# Fitting a nanobody to a bacterial PIN domain

A protein surface that mixes oily and polar groups poses a chemical problem. Covering nonpolar side chains releases water and favors association, but covering a polar group is costly unless it finds a new hydrogen-bonding partner. The target here, a bacterial PIN domain-containing protein, offered such a mixture across its helices and loops, and the binder was a nanobody.

Target sequence: MKFYAVIDTNVIVSALLKWNSVPGVVLQAVFNGFVVPVYNDEILNEYRNVLNRPKFGFSSELISETISQIESLGVMENALETVAEAMPDPKDIVFYSIALSHGKTAETHLVTGNVKHFPANPIVVTPRQMLDILCM

Starting nanobody: QVQLQESGGGLVQAGGSLRLSCAASGSIDDDYVLGWYRQAPGKLRELVAAILPLGVIIYADSVKGRFTISRDNAKNTVYLQMNSLKAEDTAVYYCNAQRSTPRGMLNYWGQGTQVTVSS

This is the structural model for those sequences.
């Protein structure tokens, strides 16, 4: 069985900072084919921009290989679902919109450590909740 | 370098049980994803069960409640206990060990062991 997920950038950051952690296991589930990442070009560009911030200390090789694996293992969703809800960070809108849009064709979650930044919707899950779903 | 060898397959009647073993020759630490996959003729290989780091265990829906994956670190061995077997469980079962990194994956497969469930 395949699970689809839009993955918030901070989950990837947390995974790369500590591979043996709950966010790390989520990304490992992606790399091993248990979770199919869903993205568009705007999301991939945000991954590049955030992961390249000097404060994280990630090498360019680490960043490019991480994003390349997500691209090769995942699916591009180009349709944007209209989001009526106000959200504190405008950059979060595309993540939620893509998760809603792909959810029309397959069960899709949005995985984030900051669930309060998103509308109250069961598709918005923490990394721990995503692992619990995989184990059900 | 890791080598994996499955054993314990065979012919069993529906409703019966089998225990598959996967012996590893080489060091497997807790950061490996350890799994069992299966492939029936004419079908794609599919996940049966996996142990991820932090003790996270995932089962395919078709085997939940019937199959149990486990590991014995002292014997460097991964097990799949298969109960209440059905005809649709007939397949070649493969052991897999993966260590995921952002740069790529170390990925080892066993040779496979046949499980045949008769009615």
């Amino acid at each position: 069985m395949k699970f689809y997920a839009v993955i918030d950038t901070n989950v990837i950051v947390s995974a790369l900072l500590k591979w043996n952690s709950v966010p790390g296991v989520v990304l490992q589930a992606v790399f091993n084919g248990f979770v199919v990442p869903v993205y568009n070009d705007e999301i991939l560009n945000e991954y590049r921009n955030v992961l390249n911030r000097p404060k994280f200390g990630f090498s360019s090789e680490l960043i490019s290989e991480t994003i390349s694996q997500i691209e090769s293992l995942g699916v591009m969703e180009n349709a944007l679902e209209t989001v009526a809800e106000a959200m504190p960070d405008p950059k979060d809108i595309v993540f939620y919109s893509i998760a809603l849009s792909h959810g029309k064709t397959a069960e899709t979650h949005l995985v984030t450590g900051n669930v309060k930044h998103f509308p109250a919707n069961p598709i918005v899950v923490t990394p721990r909740q995503m692992l619990d779903i995989l184990c059900m | 370098q890791v080598q994996l060898q499955e054993s314990g397959g065979g012919l069993v009647q529906a409703g019966g049980s089998l225990r598959l073993s996967c012996a590893a020759s080489g060091s497997i630490d807790d950061d490996y994803v350890l799994g069992w996959y299966r492939q029936a003729p004419g079908k794609l290989r599919e996940l049966v069960a996996a142990i991820l780091p932090l003790g996270v265990i995932i089962y395919a829906d078709s085997v939940k409640g019937r199959f149990t994956i486990s590991r014995d670190n002292a014997k460097n061995t991964v097990y799949l206990q298969m109960n209440s077997l059905k005809a649709e469980d007939t397949a070649v079962y493969y052991c897999n060990a993966q260590r995921s990194t952002p740069r790529g994956m170390l990925n080892y497969w066993g040779q496979g062991t046949q499980v045949t469930v008769s009615s």

Residues are numbered sequentially along each chain, without an antibody numbering scheme. All structures and changes in binding were predicted by computation, and none was checked by measurement.

In the starting model, the binder's second complementarity-determining region (CDR2) laid Leu52, Pro53, Leu54 and Val56 around target Val25, while binder Ile58 and its neighbors covered target Phe34. CDR1 hydrogen-bonded to target Asn20, and CDR3 reached target Trp19 and Phe31. Each mutant was built on the best design so far and compared with it.

## Leu54Phe/Ile57Lys/Ile58Leu/Ser100Glu

The binder was altered by Leu54Phe/Ile57Lys/Ile58Leu/Ser100Glu, and its predicted grip on the target loosened. In CDR2, Phe54 kept target Ser21 and Val25 but traded Val22 for Asn20. Lys57, like the isoleucine before it, only grazed target Cys135, while Leu58 added that residue to its contacts with Phe34 and Leu134. In CDR3, Glu100 still lay against target Trp19 but lacked the backbone hydrogen bond that serine had made. No single edit could be blamed, and all were dropped.

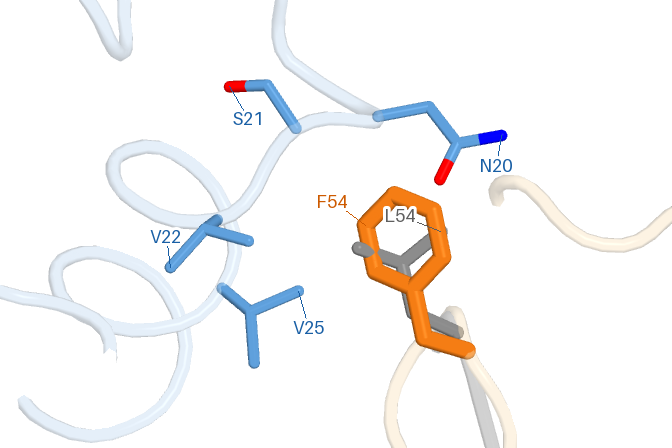
Leu54Phe near target Asn20, Ser21, Val22 and Val25, with the old side chain gray, the new one orange and target residues blue. Dashes in these pictures mark polar contacts in a single prediction; the description keeps to bonds found in a majority of the models.

## Arg103Lys

Think of Arg103Lys as a roughly neutral edit for predicted binding. This CDR3 arginine had only brushed target Ser59 and Glu61, and lysine brushed Glu65 instead. Swapping one positive charge for another at the rim presumably changed little, so arginine stayed.

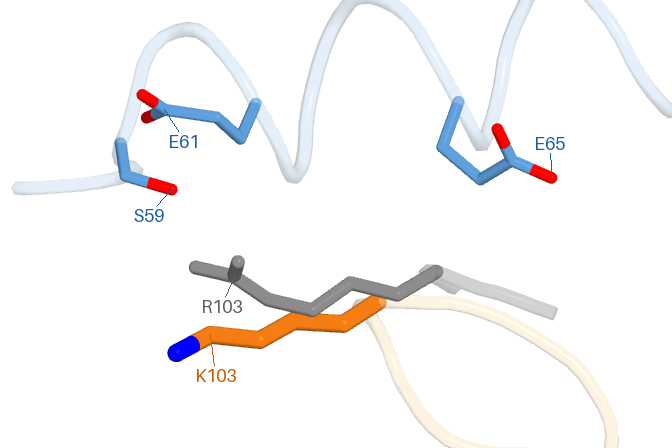
Arg103Lys with target Ser59, Glu61 and Glu65.

## Pro102Val

After Pro102Val, the computed affinity was about the same. Both small nonpolar residues made only glancing contact with target Leu62, which suggested that this CDR3 position did not depend on the proline ring. The edit was not kept.

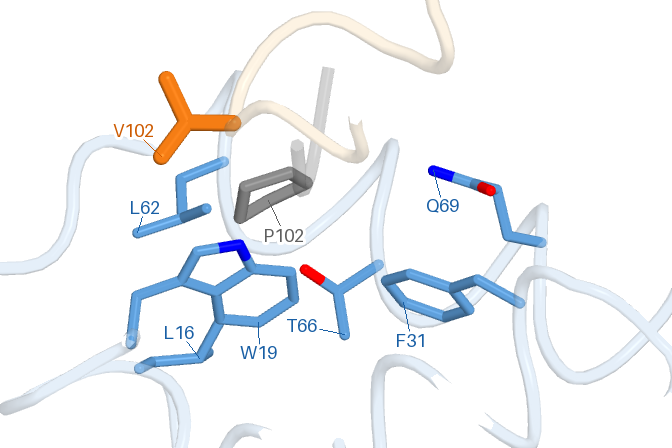
Pro102Val with target Trp19, Phe31, Leu62 and Thr66.

## Leu52Arg

For the Leu52Arg mutant, the predicted verdict was a severely impaired binder. Leucine had rested on target Val25, Ala29 and Phe34, whereas with arginine the binder could not be placed reliably at all. A long, charged side chain probably could neither fit this nonpolar patch nor recover the cost of shedding its water. Leucine remained.

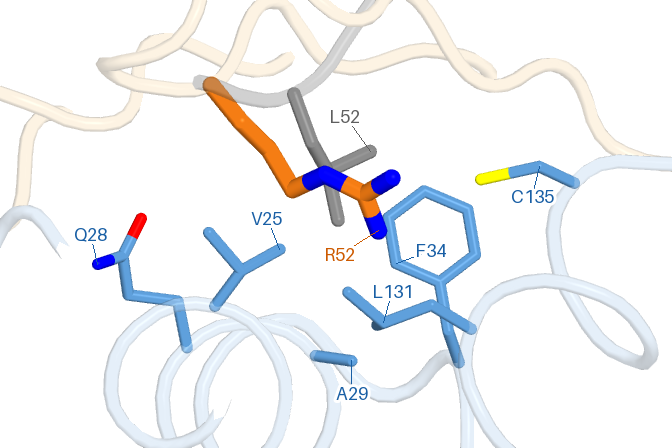
Leu52Arg with target Val25, Gln28, Ala29 and Phe34.

## Met105Phe

Met105Phe left the binder's modelled grip essentially as it was. In CDR3, methionine had leaned on target Phe31, and the aromatic ring extended that contact to Trp19, Glu65, Thr66 and Gln69. Much of the added surface was polar, which may explain why broader contact brought no gain. Methionine was retained.

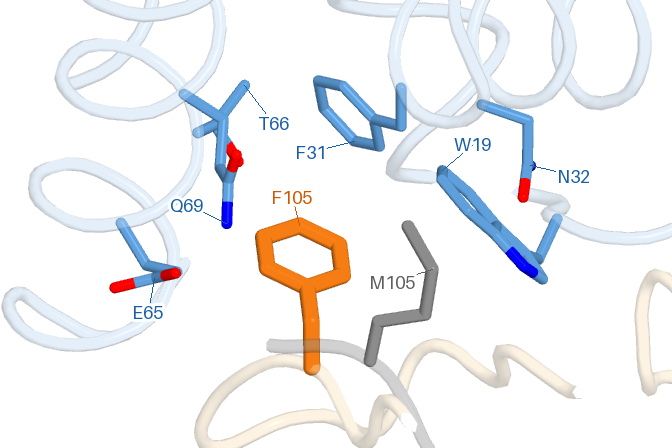
Met105Phe with target Trp19, Phe31, Glu65, Thr66 and Gln69.

## Ile58Lys

Ile58Lys amounted to a downgrade in predicted binding. Isoleucine had covered target Phe34 and Leu134. Lysine still met Phe34 and hydrogen-bonded to the Leu134 backbone, but the binder shifted and its Ala50 left Phe34. Even a new salt bridge from binder Asp31 to target Lys18 did not compensate, so this spot seemed to prefer a hydrocarbon side chain. The edit was dropped.

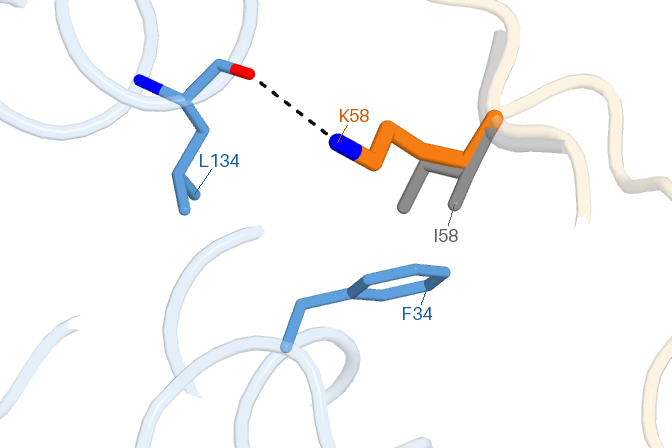
Ile58Lys with target Phe34 and Leu134, the old binder laid onto the new pose.

## Ile58Gln

After Ile58Gln, the expected affinity was lower. Glutamine kept target Phe34 but lost Leu134, and again the binder moved and its Ala50 came off Phe34. Since a neutral amide also fell short, polarity or the loss of a branched shape was a likelier cause than charge alone. Isoleucine stayed.

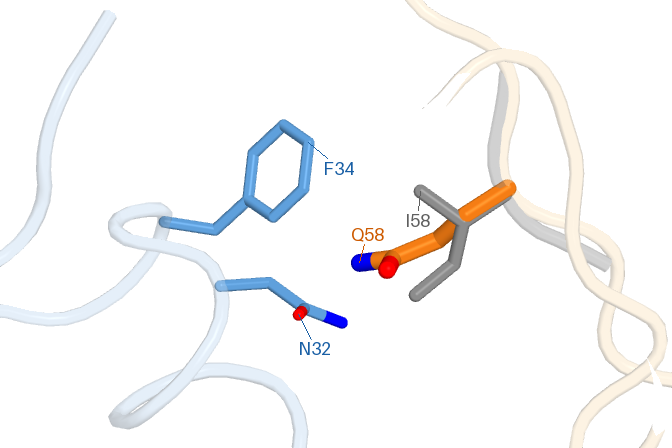
Ile58Gln with target Asn32 and Phe34, the old binder laid onto the new pose.

## Leu54Asn

The computed verdict on Leu54Asn was an impaired binder. Leucine had spanned target Ser21, Val22 and Val25, but asparagine reached only Val25, and binder Asp31 lost its hydrogen bond to target Asn20. An amide was probably a poor substitute for leucine's fit against the valines, and it was not adopted.

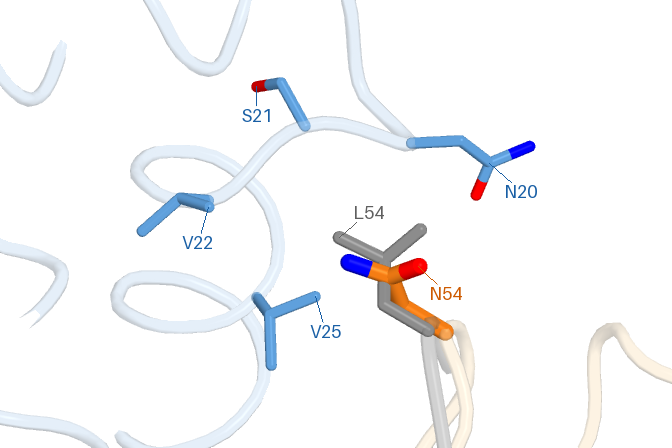
Leu54Asn with target Asn20, Ser21, Val22 and Val25.

## Gly104Leu

When the binder was altered by Gly104Leu, its predicted grip tightened greatly. Glycine had skimmed target Glu65, and leucine made no consistent target contact, so its own contacts did not explain the result. Nearby in CDR3, however, Thr101 gained target Trp19 and Pro102 gained Phe31 and Thr66, although binder Asp31 lost its bond to target Asn20. Replacing a flexible glycine may have favored a better loop shape. This mutant became the best design so far.

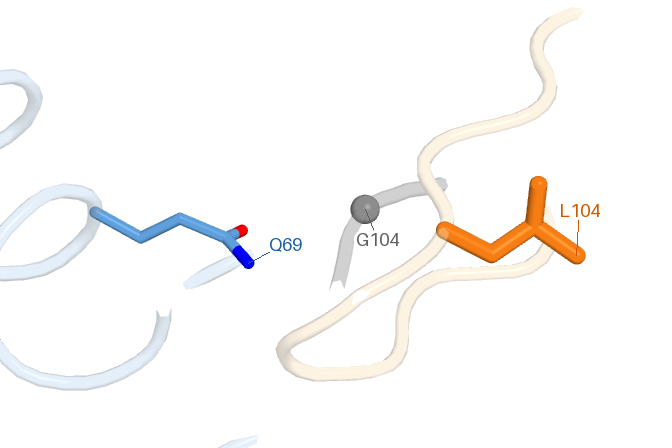
Gly104Leu with target Gln69.

## Pro53Asn

Think of Pro53Asn as an upgrade to modelled binding. Proline had simply rested against target Gln28. Asparagine hydrogen-bonded to it through both backbone and side chain, and also touched target Asn20. The binder shifted, its Val33 and Ala50 leaving target Phe34 while its Asp31 bonded to target Trp19 and Asn20. Proline lacks a backbone NH, so freeing that group may have enabled the new fit. The edit was carried forward with Leu104.

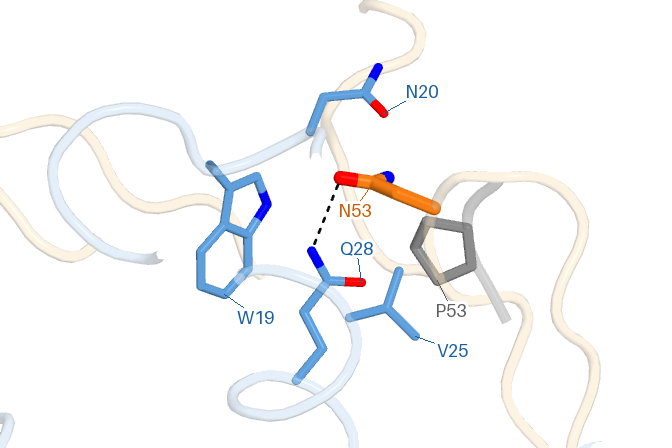
Pro53Asn with target Trp19, Asn20, Val25 and Gln28.

## Asp31Val/Val56Gly/Tyr59Lys/Leu104Phe

After Asp31Val/Val56Gly/Tyr59Lys/Leu104Phe, the predicted affinity was far lower. In CDR1, Val31 lost aspartate's hydrogen bonds to target Trp19 and Asn20. In CDR2, Gly56 gave up valine's packing on target Val25, Leu131 and Cys135, keeping only a faint touch on the last. Lys59 lost tyrosine's marginal contact with target Phe34, Phe104 remained peripheral, and the binder moved. The losses at positions 31 and 56 were plausible causes, but neither was isolated. None of the edits was kept.

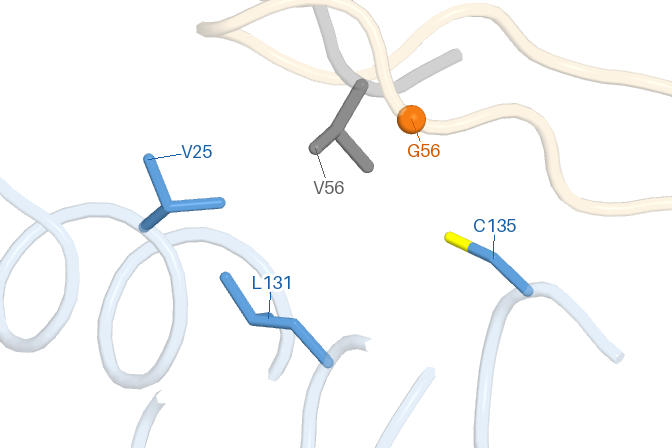
Val56Gly with target Val25, Leu131 and Cys135.

## Leu54Phe

For Leu54Phe alone, the modelled verdict was a badly impaired binder. Leucine's contacts with target Ser21, Val22 and Val25 vanished, and the ring found no stable replacement. The binder shifted, breaking the bonds from its Asp31 to target Trp19 and Asn20. Taken with Leu54Asn, this suggested that the position needed leucine's size and shape as well as its nonpolar character. Leucine was retained.

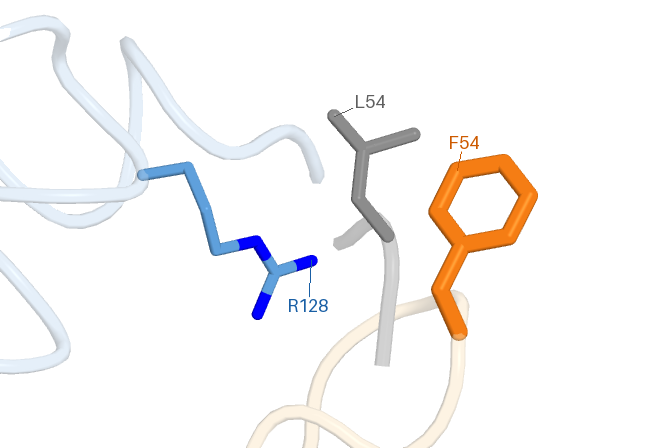
Leu54Phe with target Arg128, the old binder laid onto the new pose.

## Ile58Leu/Arg99Leu/Ser100Ala/Pro102Arg

The edits Ile58Leu/Arg99Leu/Ser100Ala/Pro102Arg tightened the binder's computed grip. Leu58 preserved the contact with target Phe34. In CDR3, Leu99 settled against target Trp19, which arginine had scarcely reached, and Ala100 stayed against it too. Arg102 kept proline's packing on target Phe58 and its backbone bond with Ser59, adding a hydrogen bond to the Phe56 backbone. A more nonpolar surround for the tryptophan may have helped, but this mutant could not apportion credit. All four edits entered the best design so far.

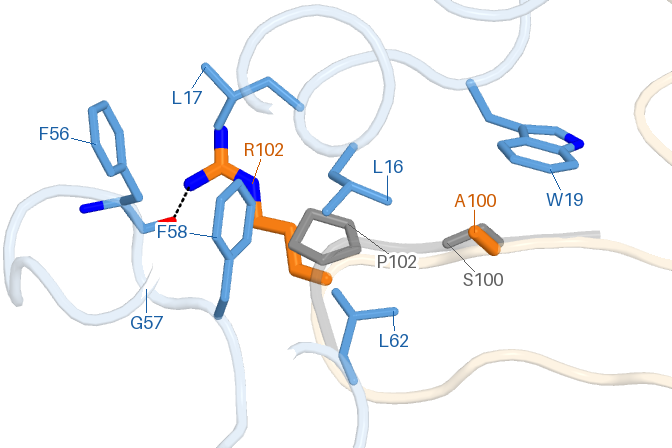
Pro102Arg and Ser100Ala with target Trp19, Phe56 and Phe58.

## Arg102Pro

The reversion Arg102Pro counted as about neutral for predicted binding. Proline lost the bond to target Phe56 but kept the Phe58 packing and the backbone bond with Ser59, while binder Tyr37 and Gln98 regained hydrogen bonds to target Asn32. Arginine therefore seemed dispensable, and the preceding gain probably came from the edits at positions 58, 99 and 100, singly or together. With no advantage in reverting, Arg102 stayed.

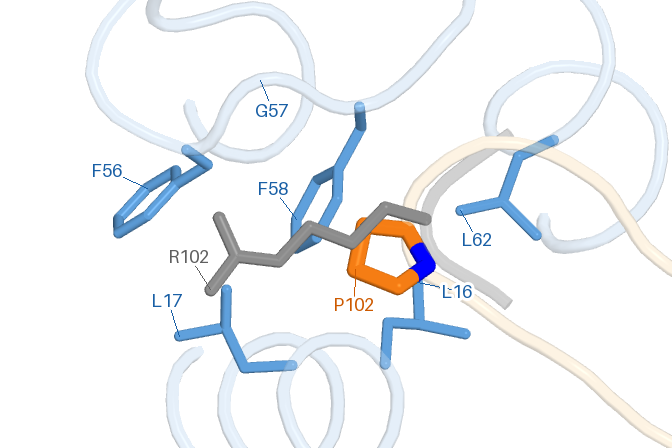
Arg102Pro with target Phe56, Gly57, Phe58 and Leu62.

## Asn53Met

After Asn53Met, the expected affinity was much the same. Methionine lost the side-chain hydrogen bond to target Gln28 but kept the backbone one, still touched Asn20 and added Trp19. The shared backbone bond may thus have mattered more than the amide, although the added packing could have offset a loss. Asparagine was kept.

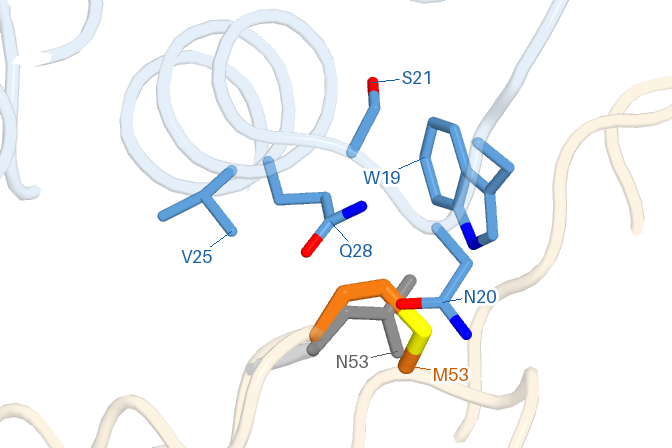
Asn53Met with target Trp19, Asn20 and Gln28.

## The final design

The best design overall carried Pro53Asn/Ile58Leu/Arg99Leu/Ser100Ala/Pro102Arg/Gly104Leu. It was predicted to bind far better than the starting nanobody, and its interface was modelled with confidence.

Final nanobody: QVQLQESGGGLVQAGGSLRLSCAASGSIDDDYVLGWYRQAPGKLRELVAAILNLGVILYADSVKGRFTISRDNAKNTVYLQMNSLKAEDTAVYYCNAQLATRRLMLNYWGQGTQVTVSS

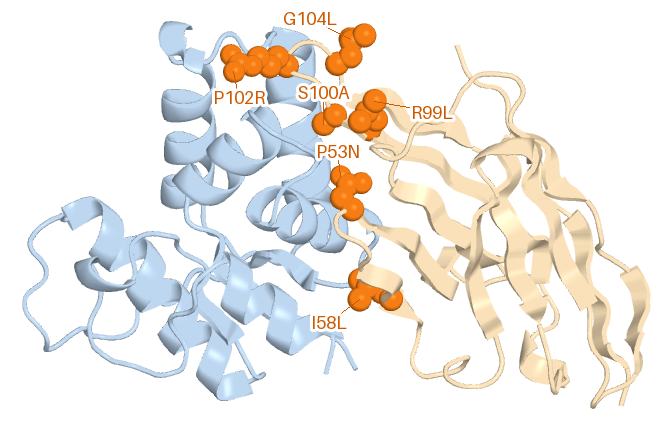
The whole final complex, with the target pale blue, the binder pale orange and side chains that differ from the start as orange spheres.

## What the target wanted

The predictions favored a nonpolar CDR2 face, with binder Leu52 on target Val25 and Ala29, Leu54 on Val22 and Val25, and isoleucine or leucine at binder position 58 on target Phe34. They argued against arginine at binder position 52, asparagine or phenylalanine at 54, and lysine or glutamine at 58. Binder Val56, against target Val25, Leu131 and Cys135, and binder Asp31, bonded to target Trp19 and Asn20, also looked worth preserving, though they were changed only in combination.

At binder position 53, the models favored a residue able to hydrogen-bond to target Gln28 through its backbone, with asparagine and methionine both serving and proline the one to avoid. In CDR3, they strongly preferred leucine to glycine at 104, perhaps for loop shape, and gave more tentative support to Leu99 and Ala100 against target Trp19. Binder positions 102, 103 and 105 tolerated the substitutions tried, and extra contacts there did not by themselves raise the predicted affinity.